# Mutating a minibinder against ALG13

The target was the UDP-N-acetylglucosamine transferase subunit ALG13 from Blastocladiales.

Target sequence: MHAFVTVGTTTFPALVDSILSPPTLAQLAKLGYTSLTIQAGAYEPTIPPNAPLSVRVFAYAPSLTDEVARAHLVVTHAGAGCLLEALRAPGGERKVIAVVNGALMDNHQRELALELHLRGHLVSCEPESLDQALAAVHHVALIPFPLQAKDRFPSVLAQVIFDAA

Starting binder: MRSLKDLSPAELKLLIFGYIRDAIREQFGPGVSNLSEALSGYSEEEIRELARAVLEAMRADGLDPDPYSSDEEFVRLVREAIELD

Predicted structure:
């Protein structure tokens, strides 16, 4: 299994350091993960020696769609774009953890992550509780998030968005 | 198909966000960074047209929007969804 961690366009050292802690890496390996990719933004973490799985870190990419599509687990900061990409898993097999940065003052991210958790779409936590969230998300059946059909939309809505003149 | 009445406002906002973001990305590619910037300067009338188009797209996808059709609450959800970015 493959795990993907993303912080979007933000810097979130607490999340990155938590996922890279030796106990958390051991937990991922025990859960069956063989690879971990971390999109860390501007933060450059130290990868522990002798990690029990393959670890790759990169700063930014033009799109995270391919990384998310390959992942059996997505751990993300609570940004709406990242949450939406993570929740778009037809068949419902992707595990999703939303990590809320307690130091951020953005109530929208906390409220969104909490509501999605309460509705059963993901597990939310703070960085200090990531080990507990990893266990919890593998013991629950997540409720699939409603998906849009990709082919019916672009022409109608694109006319509204782009023909406003 | 699933009724929008079973979704919370936060679930609806994220879903609306997805419809709008996908349309913008289809037109400009994945490099568009922010919905509120991309739609800055839209008038009240343009936002209402956007809301109607989102409702039409949801209906075409089999999501029943009847509780929210042309409702001021849905227009507010559209504004809030744009600000999620």
């Amino acid at each position: 299994m493959h795990a993907f961690v993303t912080v979007g366009t933000t810097t979130f050292p607490a999340l990155v350091d938590s996922i890279l802690s030796p106990p958390t890496l051991a937990q991922l390996a025990k859960l069956g993960y063989t690879s971990l990719t971390i999109q860390a933004g501007a933060y450059e973490p130290t990868i522990p020696p002798n990690a029990p799985l393959s670890v790759r870190v990169f700063a930014y990419a033009p799109s995270l769609t391919d990384e998310v599509a390959r992942a059996h687990l997505v751990v993300t900061h609570a940004g709406a774009g990242c949450l939406l990409e993570a929740l778009r898993a037809p068949g419902g097999e992707r595990k999703v953890i939303a990590v809320v940065n307690g130091a951020l003052m953005d109530n929208h991210q906390r409220e969104l992550a909490l509501e999605l958790h309460l509705r059963g779409h993901l597990v939310s936590c703070e960085p200090e509780s990531l080990d507990q969230a990893l266990a919890a998300v593998h013991h629950v059946a997540l409720i699939p998030f409603p998906l849009q059909a990709k082919d019916r939309f672009p022409s109608v809505l694109a006319q509204v968005i782009f023909d406003a003149a | 198909m699933r009724s929008l009445k079973d979704l919370s406002p936060a679930e609806l906002k994220l879903l609306i966000f997805g419809y709008i973001r996908d349309a913008i990305r289809e037109q400009f590619g994945p490099g568009v960074s922010n919905l509120s910037e991309a739609l800055s300067g839209y008038s009240e009338e343009e936002i209402r047209e956007l809301a109607r188009a989102v409702l039409e797209a949801m209906r075409a996808d089999g999501l029943d929007p009847d509780p929210y059709s042309s409702d001021e609450e849905f227009v507010r959800l559209v504004r809030e969804a744009i600000e999620l970015d």

All structures and changes in binding described here were computed, not measured.

## Step 1: Phe17 to Lys, Asp22 to Glu

In the starting binder, the first reference, Phe17 lay against the target's Ala80, Gly81 and Leu84, and Asp22 formed a salt bridge with its Arg88. Together the mutations were predicted to destabilize the complex. Lys17 touched only Ala80, while Glu22 kept the bridge but approached the target's Glu85. Lost packing and charge repulsion may both have contributed.

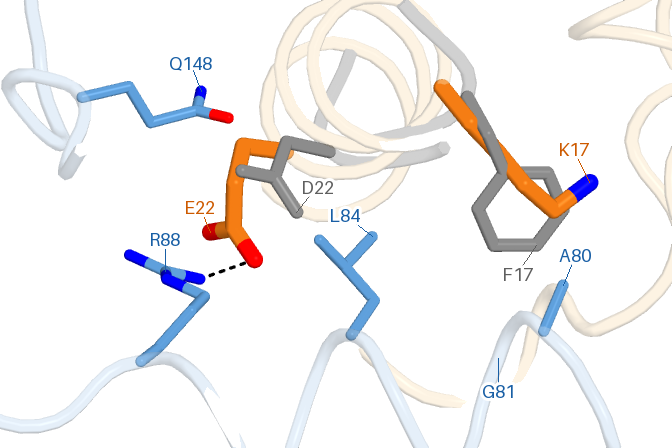
Asp22 to Glu and Phe17 to Lys near Ala80, Leu84 and Arg88, with old side chains gray, new ones orange and target residues blue. The close-ups each come from a single predicted structure, whose polar contacts are dashed; the text counts only contacts that most of the models share.

## Step 2: Gly18 to Ser, Arg21 to Thr, Glu49 to Ile, Ala57 to Tyr

Arg21 bonded to the target's Gly81 backbone and Glu85, and Ala57 met its Phe153. Gly18 and Glu49 only grazed the target. The prediction was a large destabilization, with no reliable binding arrangement. Removing the arginine or crowding position 57 could have been responsible.

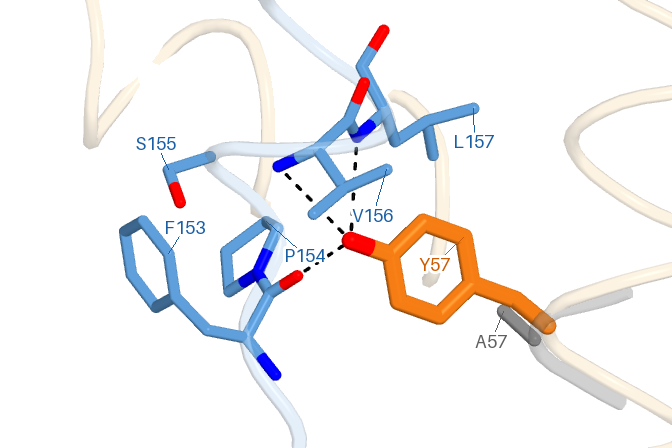
Ala57 to Tyr beside the target's Phe153 and Leu157.

## Step 3: Phe17 to Tyr, Gln27 to Arg

Both sites lay on the binder's first helix, Phe17 against the target's Ala80, Gly81 and Leu84, and Gln27 against its Phe162. This pair was predicted to stabilize the complex and became the reference. Both residues kept their packing and added a polar interaction, probably explaining the gain: Tyr17 hydrogen-bonded to the Gly81 backbone, and Arg27 paired with the target's Asp163.

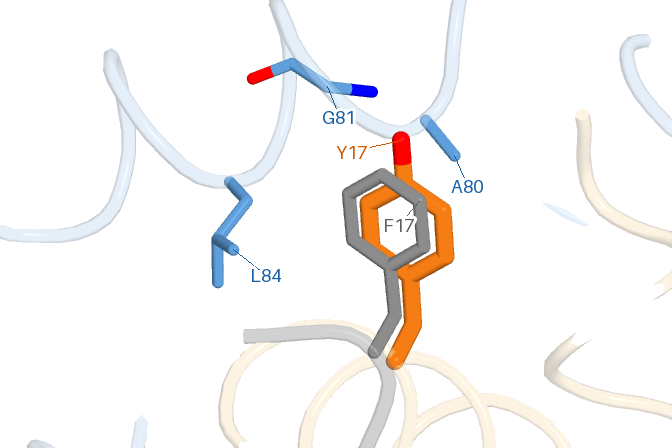
Phe17 to Tyr beside the target's Ala80, Gly81 and Leu84.

## Step 4: Val32 to Ala, Glu44 to Asp

Neither Val32, in a binder loop, nor Glu44, in its third helix, had a lasting target contact. Predicted stability was essentially unchanged, and the reference stayed. The replacements also remained clear of the target.

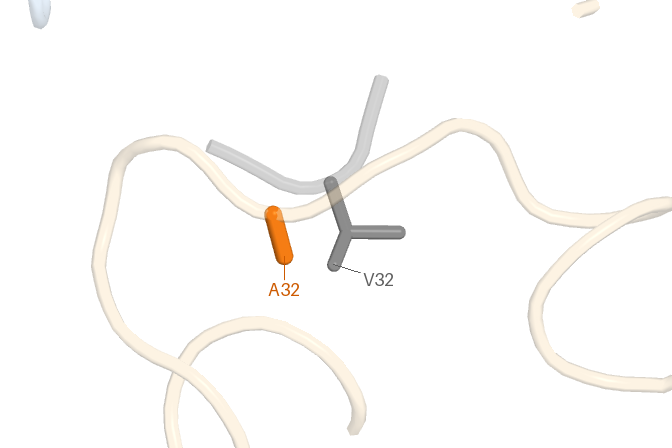
Val32 to Ala, with no target residue close enough to show.

## Step 5: Tyr17 to Ala, Glu26 to Arg

Tyr17 covered the target's patch around Gly81, and Glu26 rested on its Pro154, Ser155 and Ala158. The mutations were predicted to destabilize the complex greatly, leaving no dependable model. Alanine could hardly replace the ring, although the charge reversal may also have mattered.

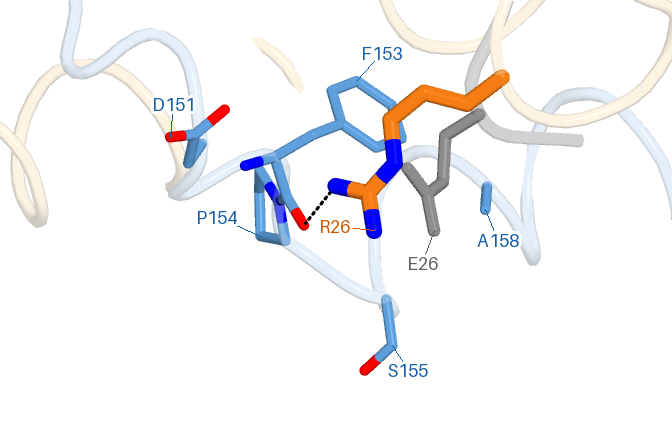
Glu26 to Arg near the target's Pro154, Ser155 and Ala158.

## Step 6: Arg2 to Pro, Arg27 to Glu

Arg2 touched the target's Pro146, while Arg27 engaged its Phe162 and Asp163. The complex was predicted to be about as stable as the reference, which was kept. Pro2 lost contact, and Glu27 lay against Phe162 without the salt bridge. That bridge therefore seemed dispensable, pointing to Tyr17 as the likelier source of the gain in step 3.

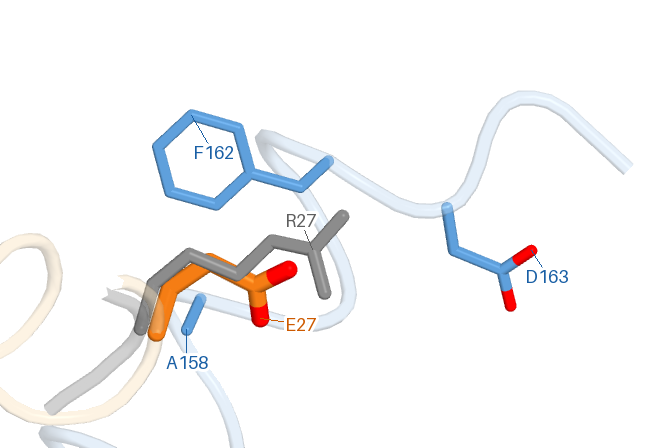
Arg27 to Glu beside the target's Phe162 and Asp163.

## Step 7: Arg2 to Gln, Gly18 to Ala, Glu26 to Arg, Phe28 to Leu

Arg2 met the target's Pro146, Gly18 skimmed its Leu84, Glu26 lay by its Pro154, and Phe28 touched its Phe162. This set was predicted to destabilize the complex. Gln2 lost contact, Ala18 pressed on Leu84, Arg26 bonded to the target's Phe153 backbone, and Leu28 still reached Phe162. The binder's Leu15 and Tyr19 lost their hold on the target's Pro146 and Gln148, suggesting that their helix had shifted.

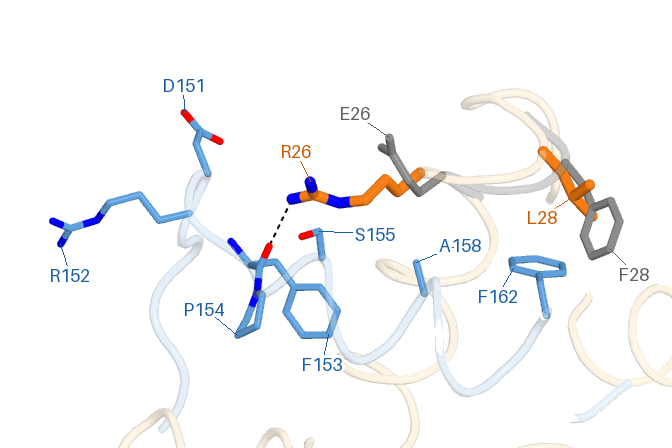
Glu26 to Arg and Phe28 to Leu near the target's Phe153, Pro154 and Phe162.

## Step 8: Arg21 to Lys, Arg27 to Gly

The two arginines formed salt bridges with the target's Glu85 and Asp163, respectively. Replacing them was predicted to destabilize the complex. Lys21 made no persistent contact despite its charge, perhaps lacking arginine's reach. Gly27 gave up most of the packing on the target's Phe162, and glycine also tends to weaken helices.

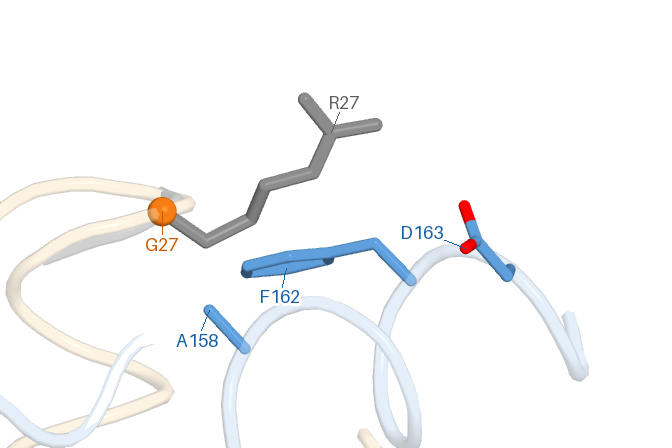
Arg27 to Gly beside the target's Phe162 and Asp163.

## Step 9: Leu15 to Ala, Arg25 to Val, Tyr42 to Phe, Leu50 to Ile

Leu15 lay on the target's Phe145 and Pro146, Arg25 brushed its Glu85, and Tyr42 and Leu50 met its Ile161. Predicted stability hardly moved, so the reference stood. Ala15 touched the target's Phe145 and Leu147, Val25 made no contact, Ile50 kept Ile161, and Phe42 added Phe162. These gains may have offset two backbone hydrogen bonds lost elsewhere.

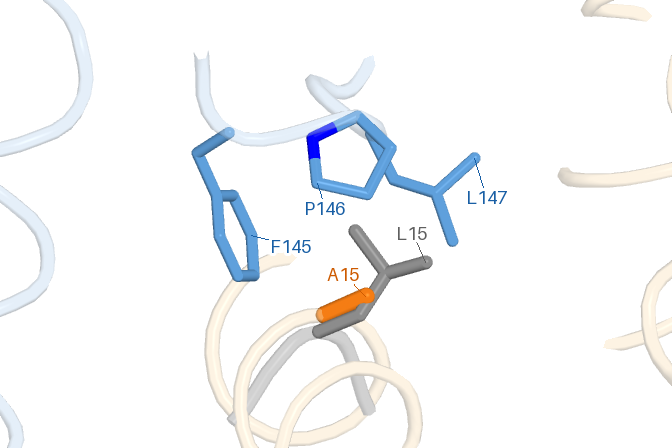
Leu15 to Ala beside the target's Phe145, Pro146 and Leu147.

## Step 10: Arg2 to Gln, Tyr17 to Leu, Tyr19 to Phe, Asp22 to Glu

Arg2 touched the target's Pro146, Tyr17 its Gly81 patch, Tyr19 its Gln148, and Asp22 its Arg88, Gln148 and Pro154. A large destabilization of the complex was predicted. Gln2 lost contact, while Phe19 preserved the tyrosine's interactions. As in step 1, the likelier causes were position 17, which reached only the target's Ala80, and Glu22, which neared its like-charged Glu85.

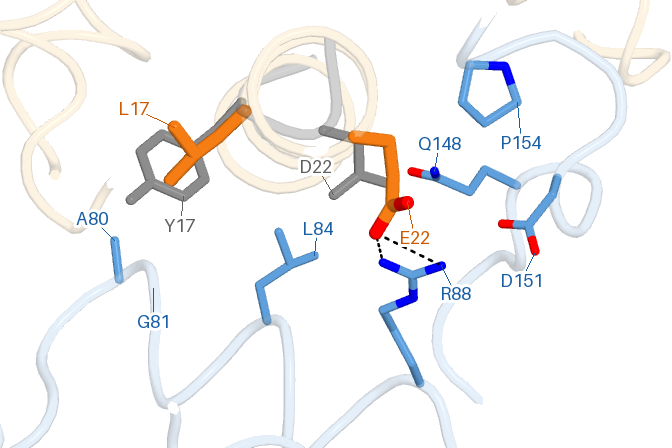
Asp22 to Glu and Tyr17 to Leu near the target's Ala80, Leu84 and Arg88.

## Step 11: Tyr42 to Phe, Leu63 to Trp

Both residues sat in binder loops, Tyr42 against the target's Ile161 and Leu63 without a stable contact. The mutations were predicted to stabilize the complex and were carried forward. Phe42 touched the target's Ile161 and Phe162, and the large Trp63 ring reached its Pro146. Burying more nonpolar surface probably helped, though neither mutation was tested alone.

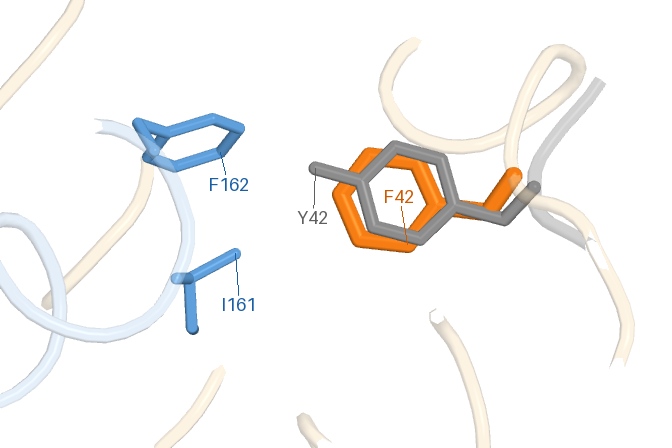
Tyr42 to Phe beside the target's Ile161 and Phe162.

## Step 12: Tyr19 to Ala, Asp22 to Glu

Both residues hydrogen-bonded to the target's Gln148, Tyr19 through its backbone, and Asp22 also paired with the target's Arg88. The variant was predicted to be far less stable in complex. Ala19 touched only the target's Phe153, and Glu22 only its Pro154. Losing the polar network around Gln148 and Arg88 was the likely cost.

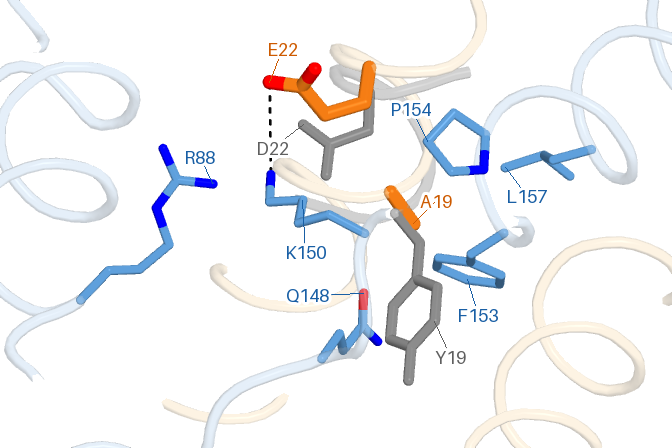
Asp22 to Glu and Tyr19 to Ala near the target's Arg88, Gln148 and Phe153.

## Step 13: Tyr17 to Ala, Phe42 to Met

Tyr17 covered the target's Ala80, Gly81 and Leu84, and Phe42 its Ile161 and Phe162. Removing both rings was predicted to destabilize the complex severely. Ala17 scarcely reached Leu84, Met42 lost contact, and the binder's Arg21 lost its salt bridge. Both patches apparently suited a broad aromatic face.

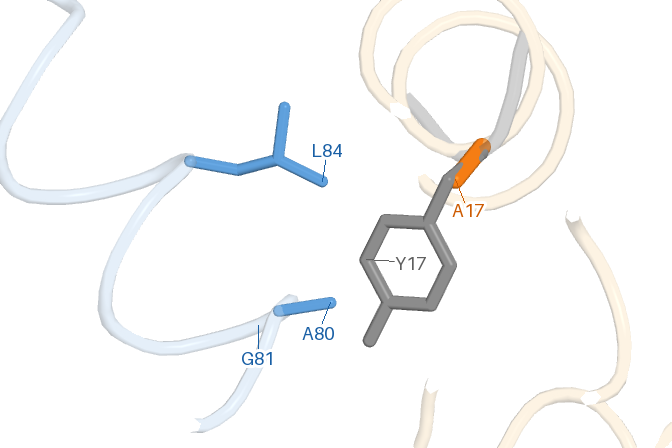
Tyr17 to Ala beside the target's Ala80, Gly81 and Leu84.

## Step 14: Leu15 to Phe, Gly18 to Trp, Phe28 to Ile, Ala53 to Val

Leu15 met the target's Phe145 and Pro146, and Gly18 lay just off its Leu84, Arg88 and Gln148. Phe28 and Ala53 touched its Phe162 and Val160. The combination was predicted to destabilize the complex greatly. Trp18 reached widely across the target, and the other replacements all made contact. However, the binder's Leu14 lost some packing and Tyr17 its hydrogen bond, suggesting that the added bulk displaced the helix.

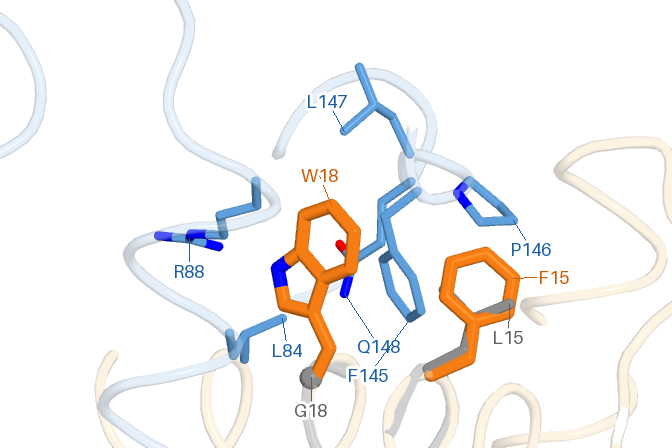
Gly18 to Trp and Leu15 to Phe near the target's Leu84, Arg88, Phe145 and Gln148.

## Step 15: Leu14 to Glu, Tyr19 to Ser, Leu39 to Val, Trp63 to Leu

Leu14 sat among the target's Ala80, Leu84, Leu112, Leu116 and Phe145. Tyr19, Leu39 and Trp63 touched its Gln148, Phe162 and Pro146, respectively. Strong destabilization was predicted, and no convincing complex emerged. Placing a charge in the hydrophobic pocket was a plausible cause, alongside shrinking the other side chains.

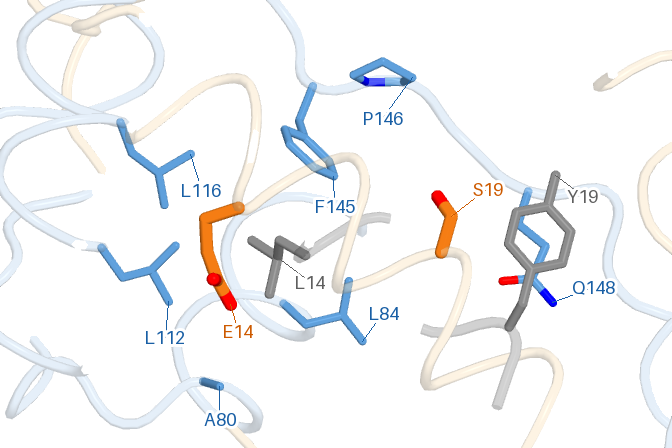
Leu14 to Glu and Tyr19 to Ser, overlaid on the reference pose, near the target's Leu84, Phe145 and Gln148.

## Step 16: Glu11 to Pro, Glu26 to Asn

Glu11 formed a salt bridge with the target's Arg119 and a hydrogen bond with its His121, while Glu26 bonded to its Ser155. The pair was predicted to destabilize the complex. Both replacements still touched the target, but all these polar interactions disappeared, which probably accounted for the loss.

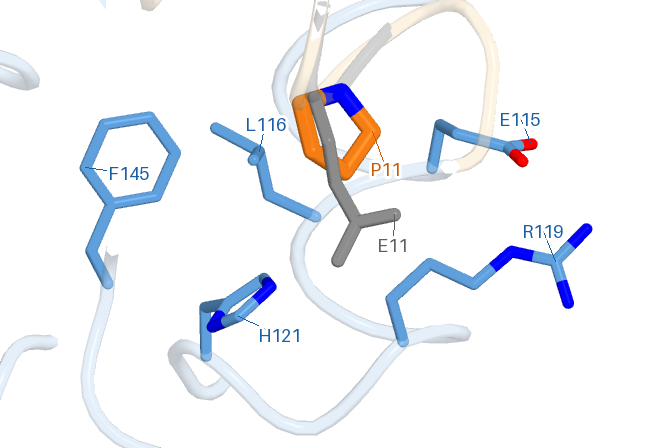
Glu11 to Pro beside the target's Leu116, Arg119 and His121.

## Step 17: Ala57 to Leu, Met58 to Phe, Asp71 to Ser, Glu83 to Ala

Ala57 touched the target's Phe153, and Glu83 made a backbone hydrogen bond to its His108. Met58 and Asp71 had no regular target contact. These mutations were predicted to stabilize the complex, giving a new reference. Only Leu57 among the replacements contacted the target, spanning Phe153 and Leu157. It may have filled space too tight for the tyrosine of step 2, though the others could have helped indirectly.

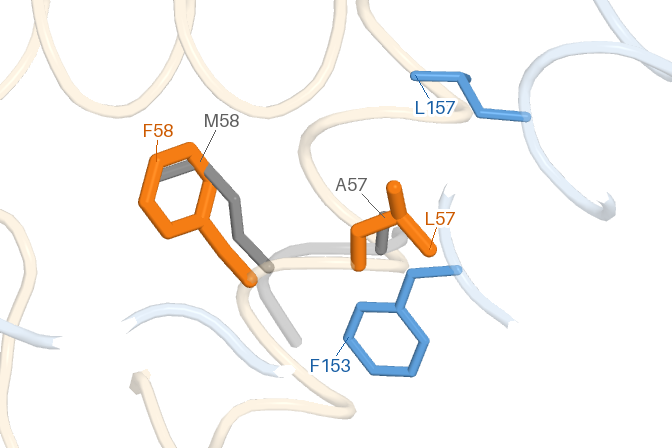
Ala57 to Leu and Met58 to Phe near the target's Phe153 and Leu157.

## Step 18: Glu11 to Arg, Leu14 to Val

Glu11 paired with the target's Arg119, and Leu14 occupied the adjacent hydrophobic pocket. The complex was predicted to be greatly destabilized and could not be modelled reliably. Arg11 would probably repel Arg119, and the shorter valine might underfill the pocket.

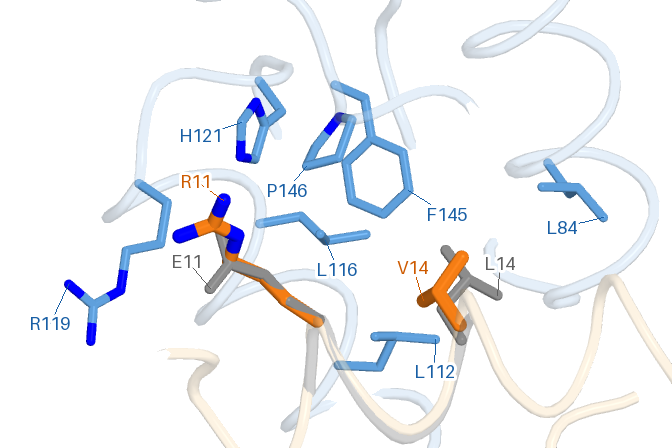
Glu11 to Arg and Leu14 to Val near the target's Leu116, Arg119 and Phe145.

## The resulting design

The best design came from step 17 and included the mutations of steps 3 and 11. Its complex was confidently modelled and predicted to be far more stable than the starting one.

Final binder: MRSLKDLSPAELKLLIYGYIRDAIRERFGPGVSNLSEALSGFSEEEIRELARAVLELFRADGWDPDPYSSSEEFVRLVREAIALD

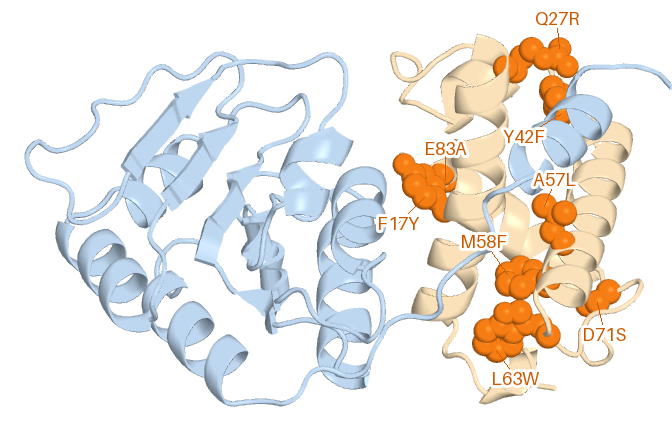
The whole complex, with the target pale blue, the binder pale orange and side chains changed from the start as orange spheres.

## What this target wants

Although mutations were always tested in groups, the predictions favored an interface carried by the binder's first helix. Leu14 filled the target's hydrophobic pocket, Tyr17 covered its Gly81 patch, Gly18 allowed close approach, and an aromatic residue at 19 met its Gln148. The binder's Glu11, Arg21 and Asp22 complemented the target's Arg119, Glu85 and Arg88, and Glu26 bonded to its Ser155. Farther out, the predictions favored nonpolar packing by Phe42, Leu57 and Trp63 against the target's Ile161, Phe162, Phe153, Leu157 and Pro146.

They disfavored variants with a charged or smaller residue at binder position 14, no ring at 17, any side chain tried at 18, or no glutamate at 11 or 26. Even conservative swaps, Arg21 to Lys and Asp22 to Glu, appeared only in variants predicted to destabilize the complex.